A tryptophan on a helix is the landmark of this site on the EthD family reductase from Arthrobacter. Near it lie a strand with backbone available for hydrogen bonding and a largely nonpolar patch where strand and helix meet.

Target sequence: MTYTLAFLTRPKPGITLEKFYQHYTEVHRPLAEKLPGLLSYRQTRILKEGYRGDDAIDYAAYSEYTFENEGDAATAFESPEGIALNEDTGRFMDWPSVLTIPLAELGTYRS

Starting nanobody (VHH): EVQLVESGGGVVQPGGSLRLSCVASRIIDYIHEMAWYRQTPGNQRDWLATIVLFNITRYADSVKGRFTVSRDNAKNTVYLQMNSLRPEDTALYYCRDMTNDYWGQGTLVTVSS

Folding the sequences together gives this model.
Amino acid sequence: MTYTLAFLTRPKPGITLEKFYQHYTEVHRPLAEKLPGLLSYRQTRILKEGYRGDDAIDYAAYSEYTFENEGDAATAFESPEGIALNEDTGRFMDWPSVLTIPLAELGTYRS
Amino acid sequence: EVQLVESGGGVVQPGGSLRLSCVASRIIDYIHEMAWYRQTPGNQRDWLATIVLFNITRYADSVKGRFTVSRDNAKNTVYLQMNSLRPEDTALYYCRDMTNDYWGQGTLVTVSS
């Protein structure tokens, strides 16, 4: 069974959403793609259009990193590539609010 | 339902070191995100460092290079190693379970000559 680590993230104070998404795609994504053993990587923007002023979700992005097993994920994030990725996170993401979410797939449907 | 107990605070001279401990009431192998904060009177708690799964660590700029967060799952404990301490590091230090949003009671660190 594959192992997925997901993240909910938002911009570091003082960084606009536009600069956040630009750095995310142009700088962060190439670093993430270098992780050893990575099977798939999804970067997504959280759509906030139509949201009222409620605070139900105050995140800008959601991402998933999928590996063959938990051991491979550990190896990847502890590697020099994982360290470089984590260092880049600190340049544009708000560290105190980052949520890290381990996931196991229950199923998937394709049409 | 997780109770967190900090320890290891005390009085130290500038340039000195201290290691803080945060012991959780349950085995923390499913508590995957733990953080350290500090607070001075009349101010908000300031985030310092976080440790998550796979030794992913994150640090505030004010402590990066001087403080190190680590954990020992066998002892159900998270540590904050504080080196090169300065008078401005004087504060009440808290650990926080970020997964479940529980806080400890705090441990006092005083840096004075």

Every structure and verdict on binding here is a prediction from a modeled interface, not a measurement. Residues are numbered sequentially along each chain, not by an antibody scheme.

At the start, the binder's CDR2 supplied most of the contacts, while its framework Trp47 rested against target Trp95 and Pro96. Each step mutated the best design so far, called the parent.

## Step 1: Leu53 and Thr57

Before p.Leu53Val/p.Thr57Val, binder Leu53 lay against target Pro102, and the backbone of binder Thr57 hydrogen-bonded to target Asn86. The pair was computed to be unfavorable and was dropped. The variant could not be placed reliably on the target. Shorter valine may have lost leucine's reach, but the two mutations were not separated.

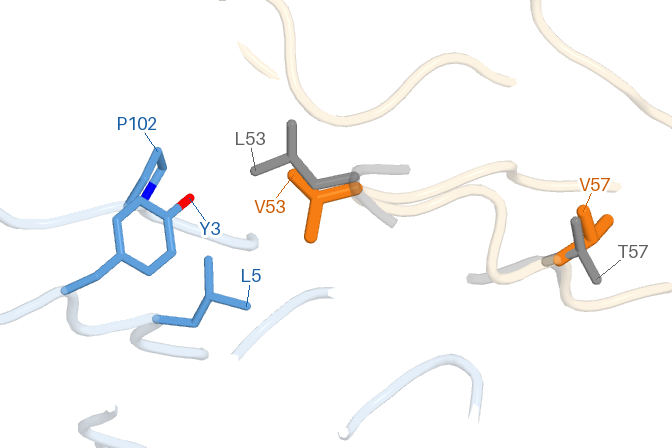
The p.Leu53Val/p.Thr57Val mutations near target Tyr3, Leu5 and Pro102, with old side chains gray, new ones orange and target residues blue. Each close-up shows one of several predicted models, with close polar atoms joined by dashes; only those that persist from model to model count as bonds in the text.

## Step 2: Val52 and Phe54

The mutations p.Val52Asn/p.Phe54His replaced a valine that grazed target Thr100 and a phenylalanine seated in the patch formed by target Tyr3, Leu5, Glu70, Ala73, Ala74 and Phe77. The computed effect was unfavorable, so the parent stayed. No dependable binding geometry emerged. Either polar substitute may have been costly to bury.

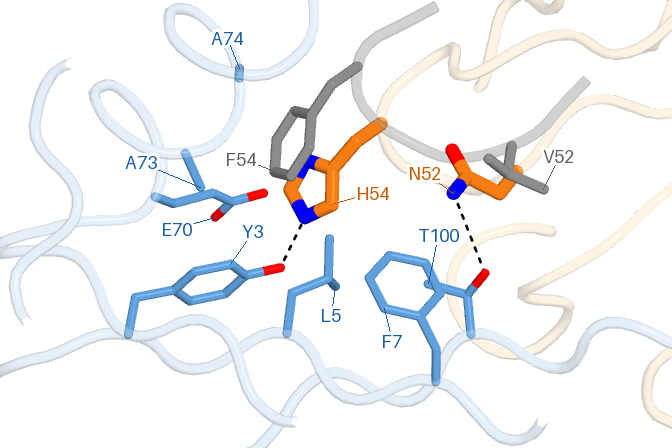
The p.Val52Asn/p.Phe54His mutations beside target Tyr3, Leu5, Ala73, Ala74 and Thr100.

## Step 3: Leu53 and Phe54

In p.Leu53Val/p.Phe54Tyr, the leucine on target Pro102 changed together with the ring in the nonpolar patch. This was computed to be unfavorable and was set aside. With no trustworthy pose, contacts could not explain it. The valine shared with step 1 was a suspect, though tyrosine's hydroxyl could also have contributed.

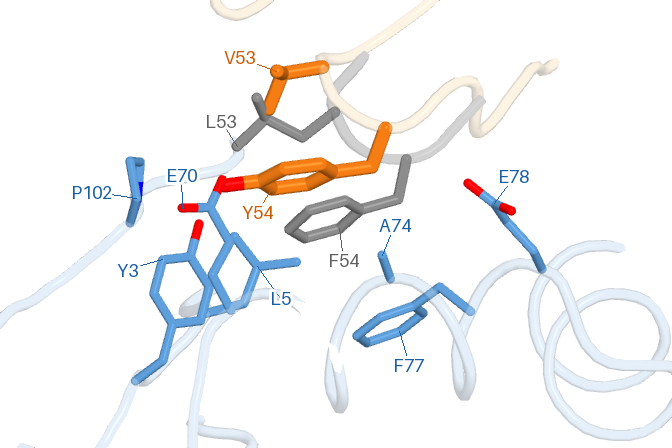
The p.Leu53Val/p.Phe54Tyr variant laid onto the parent's pose, near target Tyr3, Phe77 and Pro102.

## Step 4: Met34 and Arg58

Next came p.Met34Ala/p.Arg58Gly. Binder Met34 had no lasting target contact, whereas Arg58 lay against target Trp95 and Val98 and hydrogen-bonded to target Thr100. The change was computed to be strongly favorable, and the variant became the parent.

Gly58 only brushed target Trp95, but binder Ile56 now packed against target Phe7 and Trp95, and binder Glu33 gained a hydrogen bond to target Thr100. Binder His32 lost its packing on target Pro102. Removing the long arginine plausibly let CDR2 settle closer to the aromatic surface, although an indirect effect of Ala34 could not be excluded.

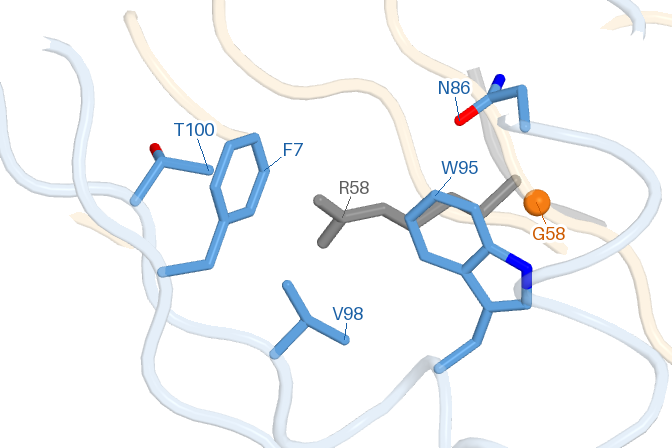
The p.Arg58Gly mutation among target Phe7, Asn86, Trp95, Val98 and Thr100.

## Step 5: Phe54 and Asn55

The pair p.Phe54Trp/p.Asn55Ser enlarged the ring in the nonpolar patch and shortened a neighbor that grazed target Glu78. It was computed to be about neutral and was not kept. Trp54 retained phenylalanine's partners and hydrogen-bonded to target Glu70, while Ser55 skimmed target Phe77, Glu78 and Asn86. The binder lost Glu33's recently gained bond to target Thr100 and Ile56's packing on target Phe7, which may have offset any gain.

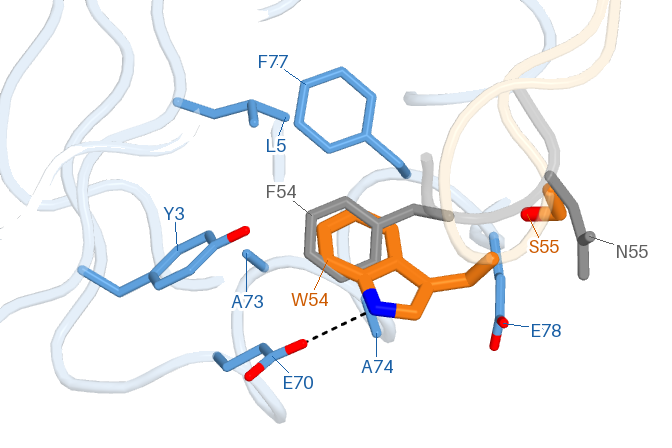
The p.Phe54Trp/p.Asn55Ser mutations facing target Tyr3, Glu70, Phe77 and Glu78.

## Step 6: Thr50 and Asn55

Both residues replaced in p.Thr50Tyr/p.Asn55Arg had made light contact, Thr50 with target Trp95 and Pro96, and Asn55 with target Glu78. Computed to be strongly unfavorable, the variant was discarded. It had no reliable pose. Tyrosine may have been too bulky beside target Trp95, but the arginine could also have been responsible.

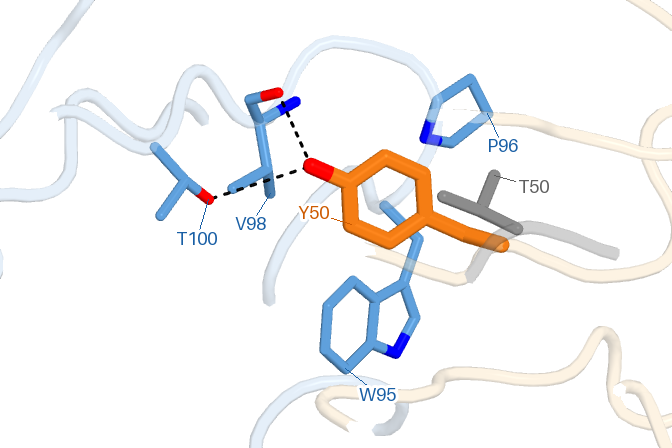
The p.Thr50Tyr mutation next to target Trp95, Pro96, Val98 and Thr100.

## Step 7: Phe54 and Ile56

With p.Phe54Trp/p.Ile56Ser, the ring in the patch changed along with the isoleucine that lay against target Phe7, Phe77 and Trp95. The computed result was essentially unchanged, and the parent stood. Trp54 hydrogen-bonded to target Tyr3 and covered the patch except for Leu5. Ser56 only grazed target Phe77, Asn86 and Trp95, while binder Asn55 settled onto target Glu78. These new contacts may have compensated for the lost isoleucine.

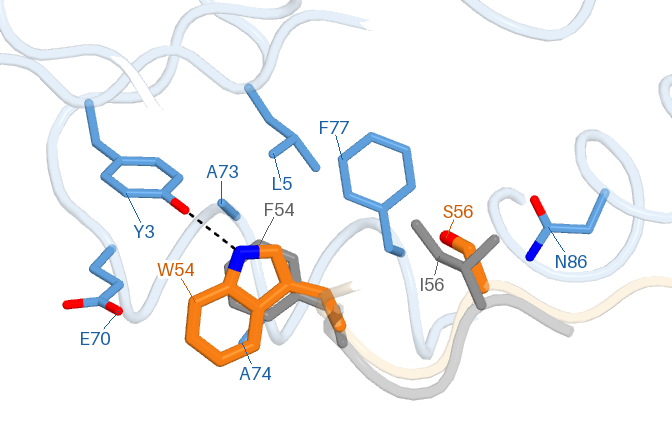
The p.Phe54Trp/p.Ile56Ser mutations near target Tyr3, Glu70, Phe77 and Asn86.

## Step 8: Glu33 and Thr99

The mutations p.Glu33Gln/p.Thr99Tyr altered a CDR1 glutamate hydrogen-bonded to target Thr100 and a CDR3 threonine with no persistent contact. They were computed to be favorable, and both were carried forward.

Gln33 hydrogen-bonded to the backbone of target Val98 and Thr100 and to that threonine's side chain, and it packed against target Leu99. Binder Tyr99 lightly touched target Thr100 and Ile101. An amide can both donate and accept hydrogen bonds, so it probably suited the strand better than a carboxylate, which only accepts. Neither mutation was tested alone.

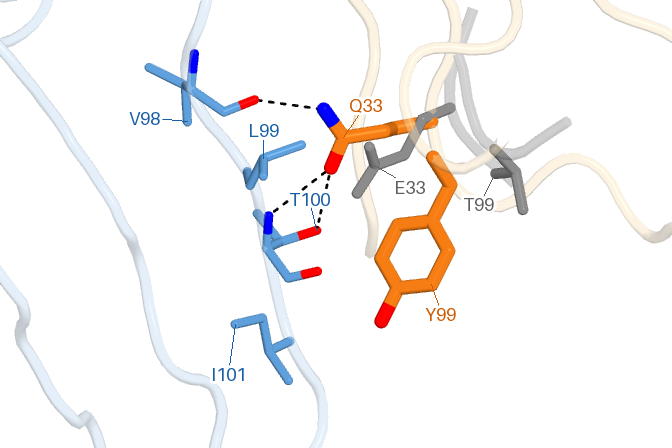
The p.Glu33Gln/p.Thr99Tyr mutations along target Val98, Leu99, Thr100 and Ile101.

## Step 9: Val52

The single mutation p.Val52Ala trimmed a side chain that by then packed against target Thr100. Its computed effect was favorable, making this the new parent. Ala52 kept the same partner, so the contacts did not explain the gain. A methyl group may simply have fitted the space with less crowding.

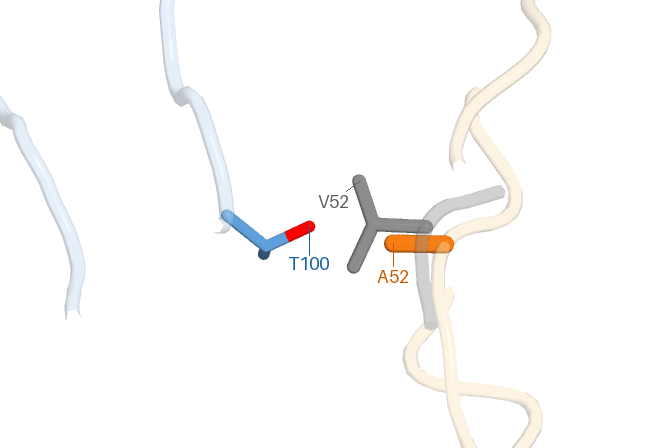
The p.Val52Ala mutation against target Thr100.

## Step 10: Phe54

In p.Phe54Val, a small branched side chain replaced the ring spanning the nonpolar patch. The exchange was computed to be roughly neutral, and phenylalanine stayed. Val54 reached target Tyr3, Ala73, Ala74 and Phe77, but not Leu5 or Glu70. Binder Leu53 appeared to compensate, gaining packing on target Leu5 and Thr100 and a backbone hydrogen bond to the latter.

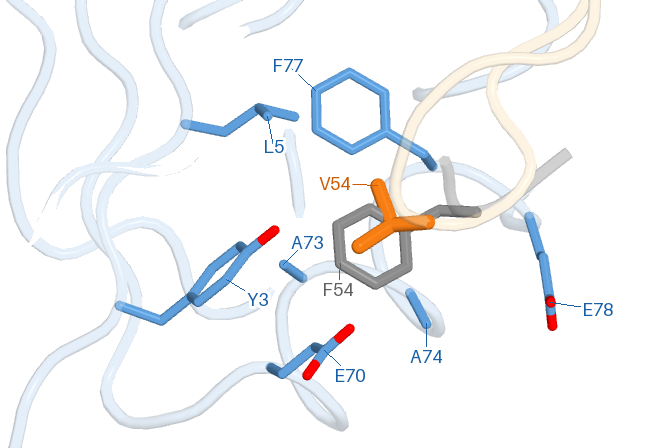
The p.Phe54Val mutation among target Tyr3, Leu5, Ala73, Ala74 and Phe77.

## Step 11: Thr57

The threonine replaced in p.Thr57Lys only skimmed target Asn86 and Trp95. Little difference was computed, and the mutation was left behind. Lysine made the same faint contacts, suggesting that its charge found no partner.

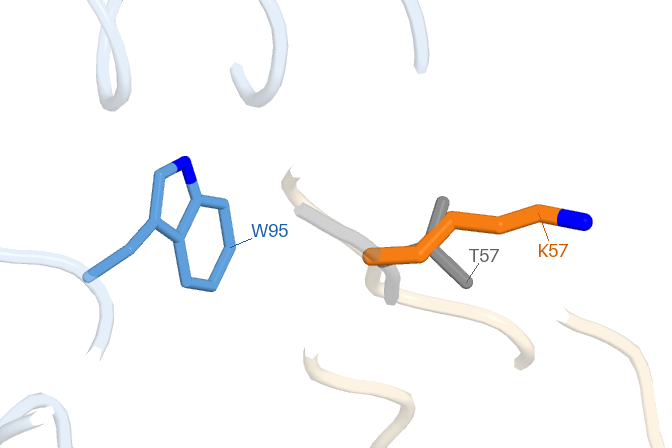
The p.Thr57Lys mutation near target Trp95.

## Step 12: Tyr30

The mutation p.Tyr30Arg put a positive charge in CDR1, where tyrosine had no stable target contact. It was computed to be neutral and was not retained. Arginine formed no lasting contact either, as might be expected at the margin of an interface.

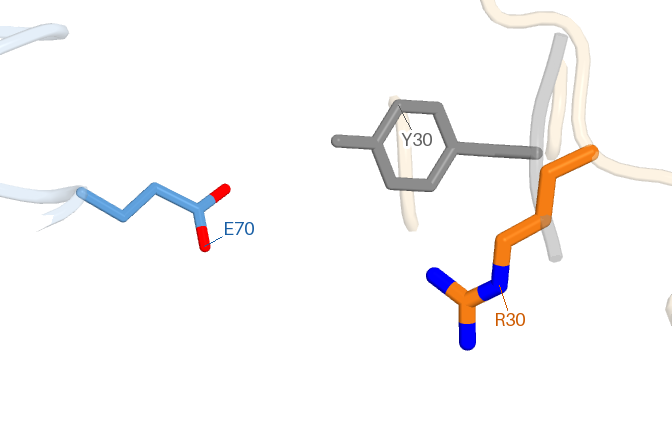
The p.Tyr30Arg mutation with target Glu70.

## Step 13: Tyr30 and Asn100

Neither binder residue changed in p.Tyr30Arg/p.Asn100Tyr had steadily engaged the target. The variant was computed to be level with the parent, which remained. This time Arg30 formed a salt bridge with target Glu70, while binder Tyr100 stayed unengaged. Since the bridge was absent in step 12, it was probably marginal.

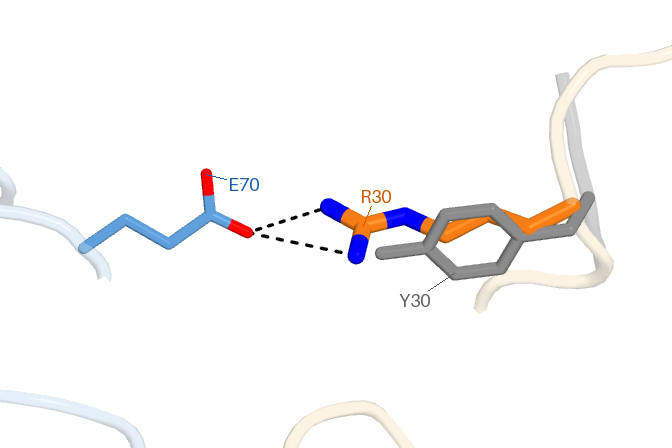
The p.Tyr30Arg mutation of this pair, with target Glu70.

## Step 14: Phe54 and Thr57

The combination p.Phe54Val/p.Thr57Lys replaced the ring in the patch and the threonine grazing target Asn86 and Trp95. It came out about neutral in the computation and was not adopted. Val54 packed against target Tyr3, Ala73 and Ala74, and Lys57 kept the light contacts. Binder Thr50 lost its packing on target Trp95, but binder Leu53 made the same gains as in step 10, perhaps balancing the losses.

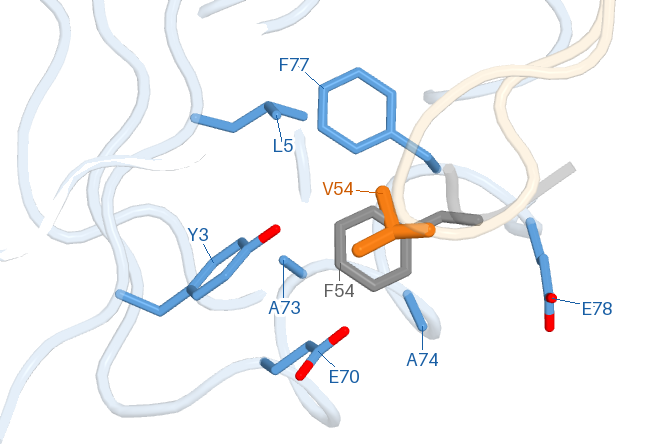
The p.Phe54Val mutation facing target Tyr3, Ala73, Ala74 and Phe77.

## Step 15: His32 and Phe54

Before p.His32Glu/p.Phe54Val, the histidine brushed target Pro102 and the phenylalanine covered the patch. No appreciable change was computed, so the parent was kept. Glu32 had no steady partner, and Val54 lay against target Tyr3, Ala73 and Ala74. Binder Leu53 again picked up target Leu5 and Thr100, apparently a recurring response to valine next door.

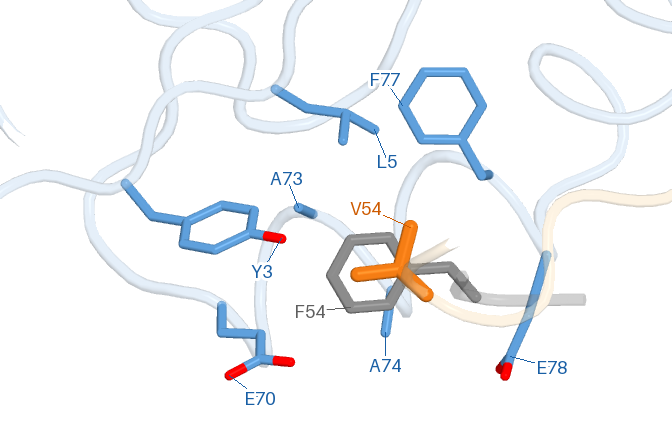
The p.Phe54Val mutation beside target Tyr3, Leu5, Ala73 and Ala74.

## Step 16: Thr57 and Gly58

The mutations p.Thr57Trp/p.Gly58Val enlarged adjacent residues that lightly touched target Trp95, the threonine also grazing target Asn86. They were computed to be strongly unfavorable and were rejected.

The backbone of Trp57 hydrogen-bonded to target Asn86 and Val58 packed against target Trp95, but binder Tyr99 lost the packing it had acquired on target Leu99. A side chain at position 58 may have held the loop away from the target, consistent with step 4, although the bulky tryptophan could have shared the blame.

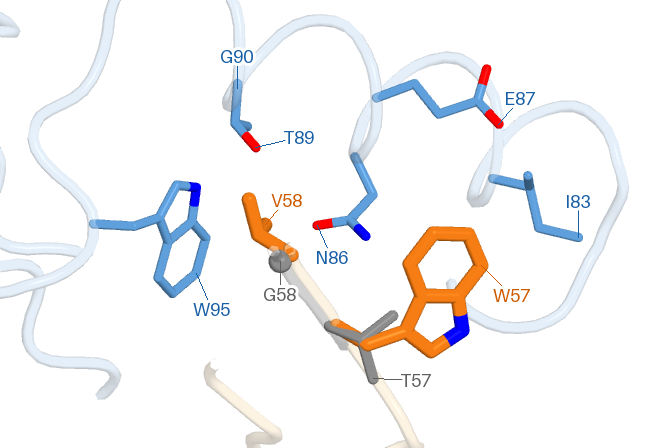
The p.Thr57Trp/p.Gly58Val mutations near target Asn86, Glu87, Gly90 and Trp95.

## Step 17: Tyr30 and Thr57

In p.Tyr30His/p.Thr57Gly, the outgoing tyrosine had no regular partner and the threonine brushed target Asn86 and Trp95. Computed to be near neutral, the pair was not taken forward. His30 remained unengaged and Gly57 kept the faint contacts, suggesting that neither old side chain was essential. Binder Thr50 and Tyr99 lost their packing on target Trp95 and Leu99, respectively, at no evident cost.

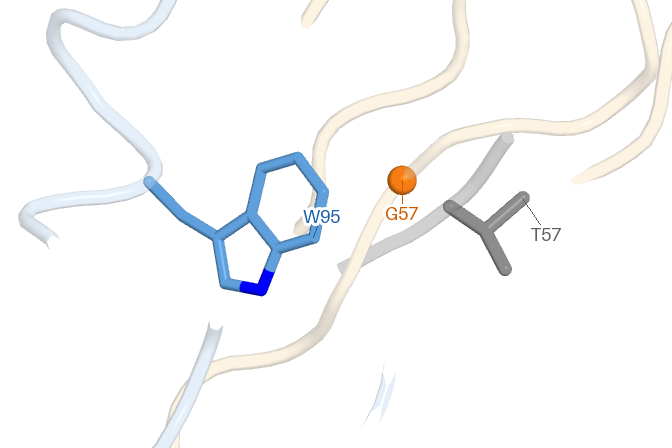
The p.Thr57Gly mutation beside target Trp95.

## Step 18: Phe54

The mutation p.Phe54Arg introduced a charge where the ring had covered the largely nonpolar patch. The computed outcome was unfavorable, and phenylalanine was retained. Arg54 hydrogen-bonded to target Tyr3 but packed only against target Ala74, while binder Leu53 gained contact with target Leu5. These gains probably could not repay the lost packing and the cost of drawing a charge out of water.

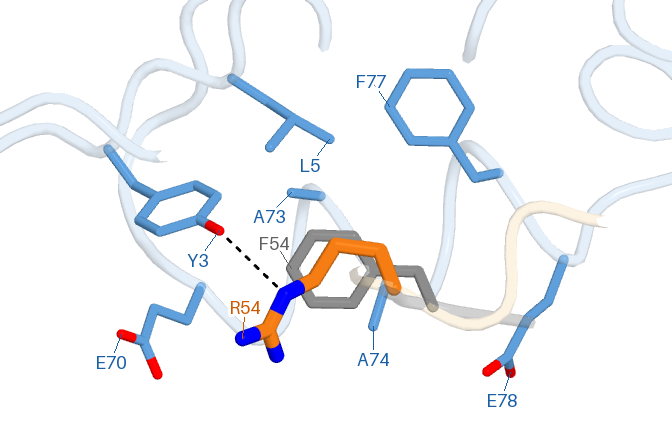
The p.Phe54Arg mutation among target Tyr3, Leu5, Glu70, Ala74 and Phe77.

## Step 19: Ile28 and Asp101

The pair p.Ile28Asp/p.Asp101Asn changed CDR1 and CDR3 residues that lacked steady target contacts. It was computed to be neutral, leaving the parent in place. Neither replacement engaged the target, presumably because both lay outside the interface.

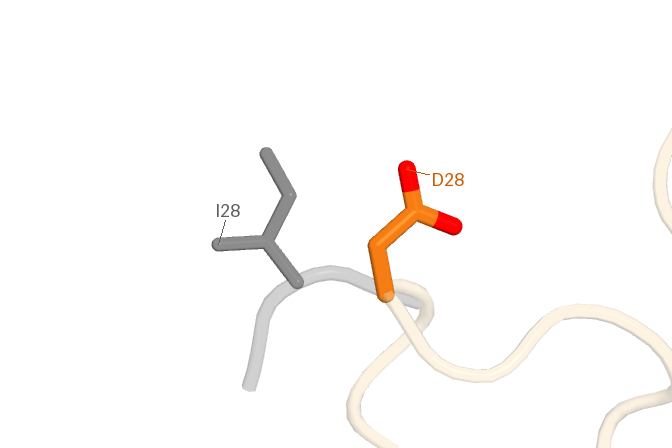
The p.Ile28Asp mutation, with no target residue near enough to draw.

## The resulting design

The best design came from step 9 and carried p.Glu33Gln/p.Met34Ala/p.Val52Ala/p.Arg58Gly/p.Thr99Tyr. It was computed to be far more favorable than the start, with a confidently predicted interface.

Final sequence: EVQLVESGGGVVQPGGSLRLSCVASRIIDYIHQAAWYRQTPGNQRDWLATIALFNITGYADSVKGRFTVSRDNAKNTVYLQMNSLRPEDTALYYCRDMYNDYWGQGTLVTVSS

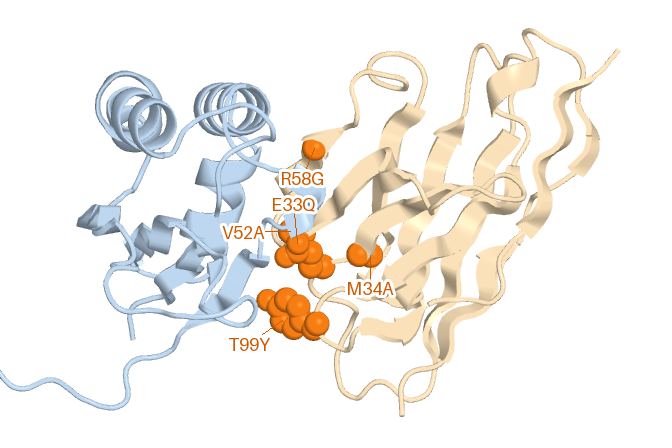
The final complex, with the target pale blue, the binder pale orange and side chains that differ from the start as orange spheres.

## What the predictions favored

Along the target strand from Val98 to Pro102, the predictions favored a binder with an amide at position 33 to pair with the backbone, introduced together with Tyr99, which ultimately packed against target Leu99 and hydrogen-bonded to the backbone of target Thr100. Alanine was preferred to valine at binder position 52. Binder Leu53 covered target Pro102, and both variants that shortened it to valine fared worse.

On the patch around target Tyr3, Ala74 and Phe77, the models favored a hydrophobic residue at binder position 54. Phenylalanine, valine and the tryptophan variants were comparable. Arginine was unfavorable, as were histidine and tyrosine, though those were tried only alongside other mutations.

Around target Trp95, binder Trp47, Thr50 and Ile56 supplied the packing, with glycine favored at position 58. Charges added at binder positions 28, 30, 32 and 57 brought no predicted gain. The largest predicted losses came from paired mutations that enlarged binder position 50 or 58, so the models argued for keeping both small and leaving the target's tryptophan uncrowded.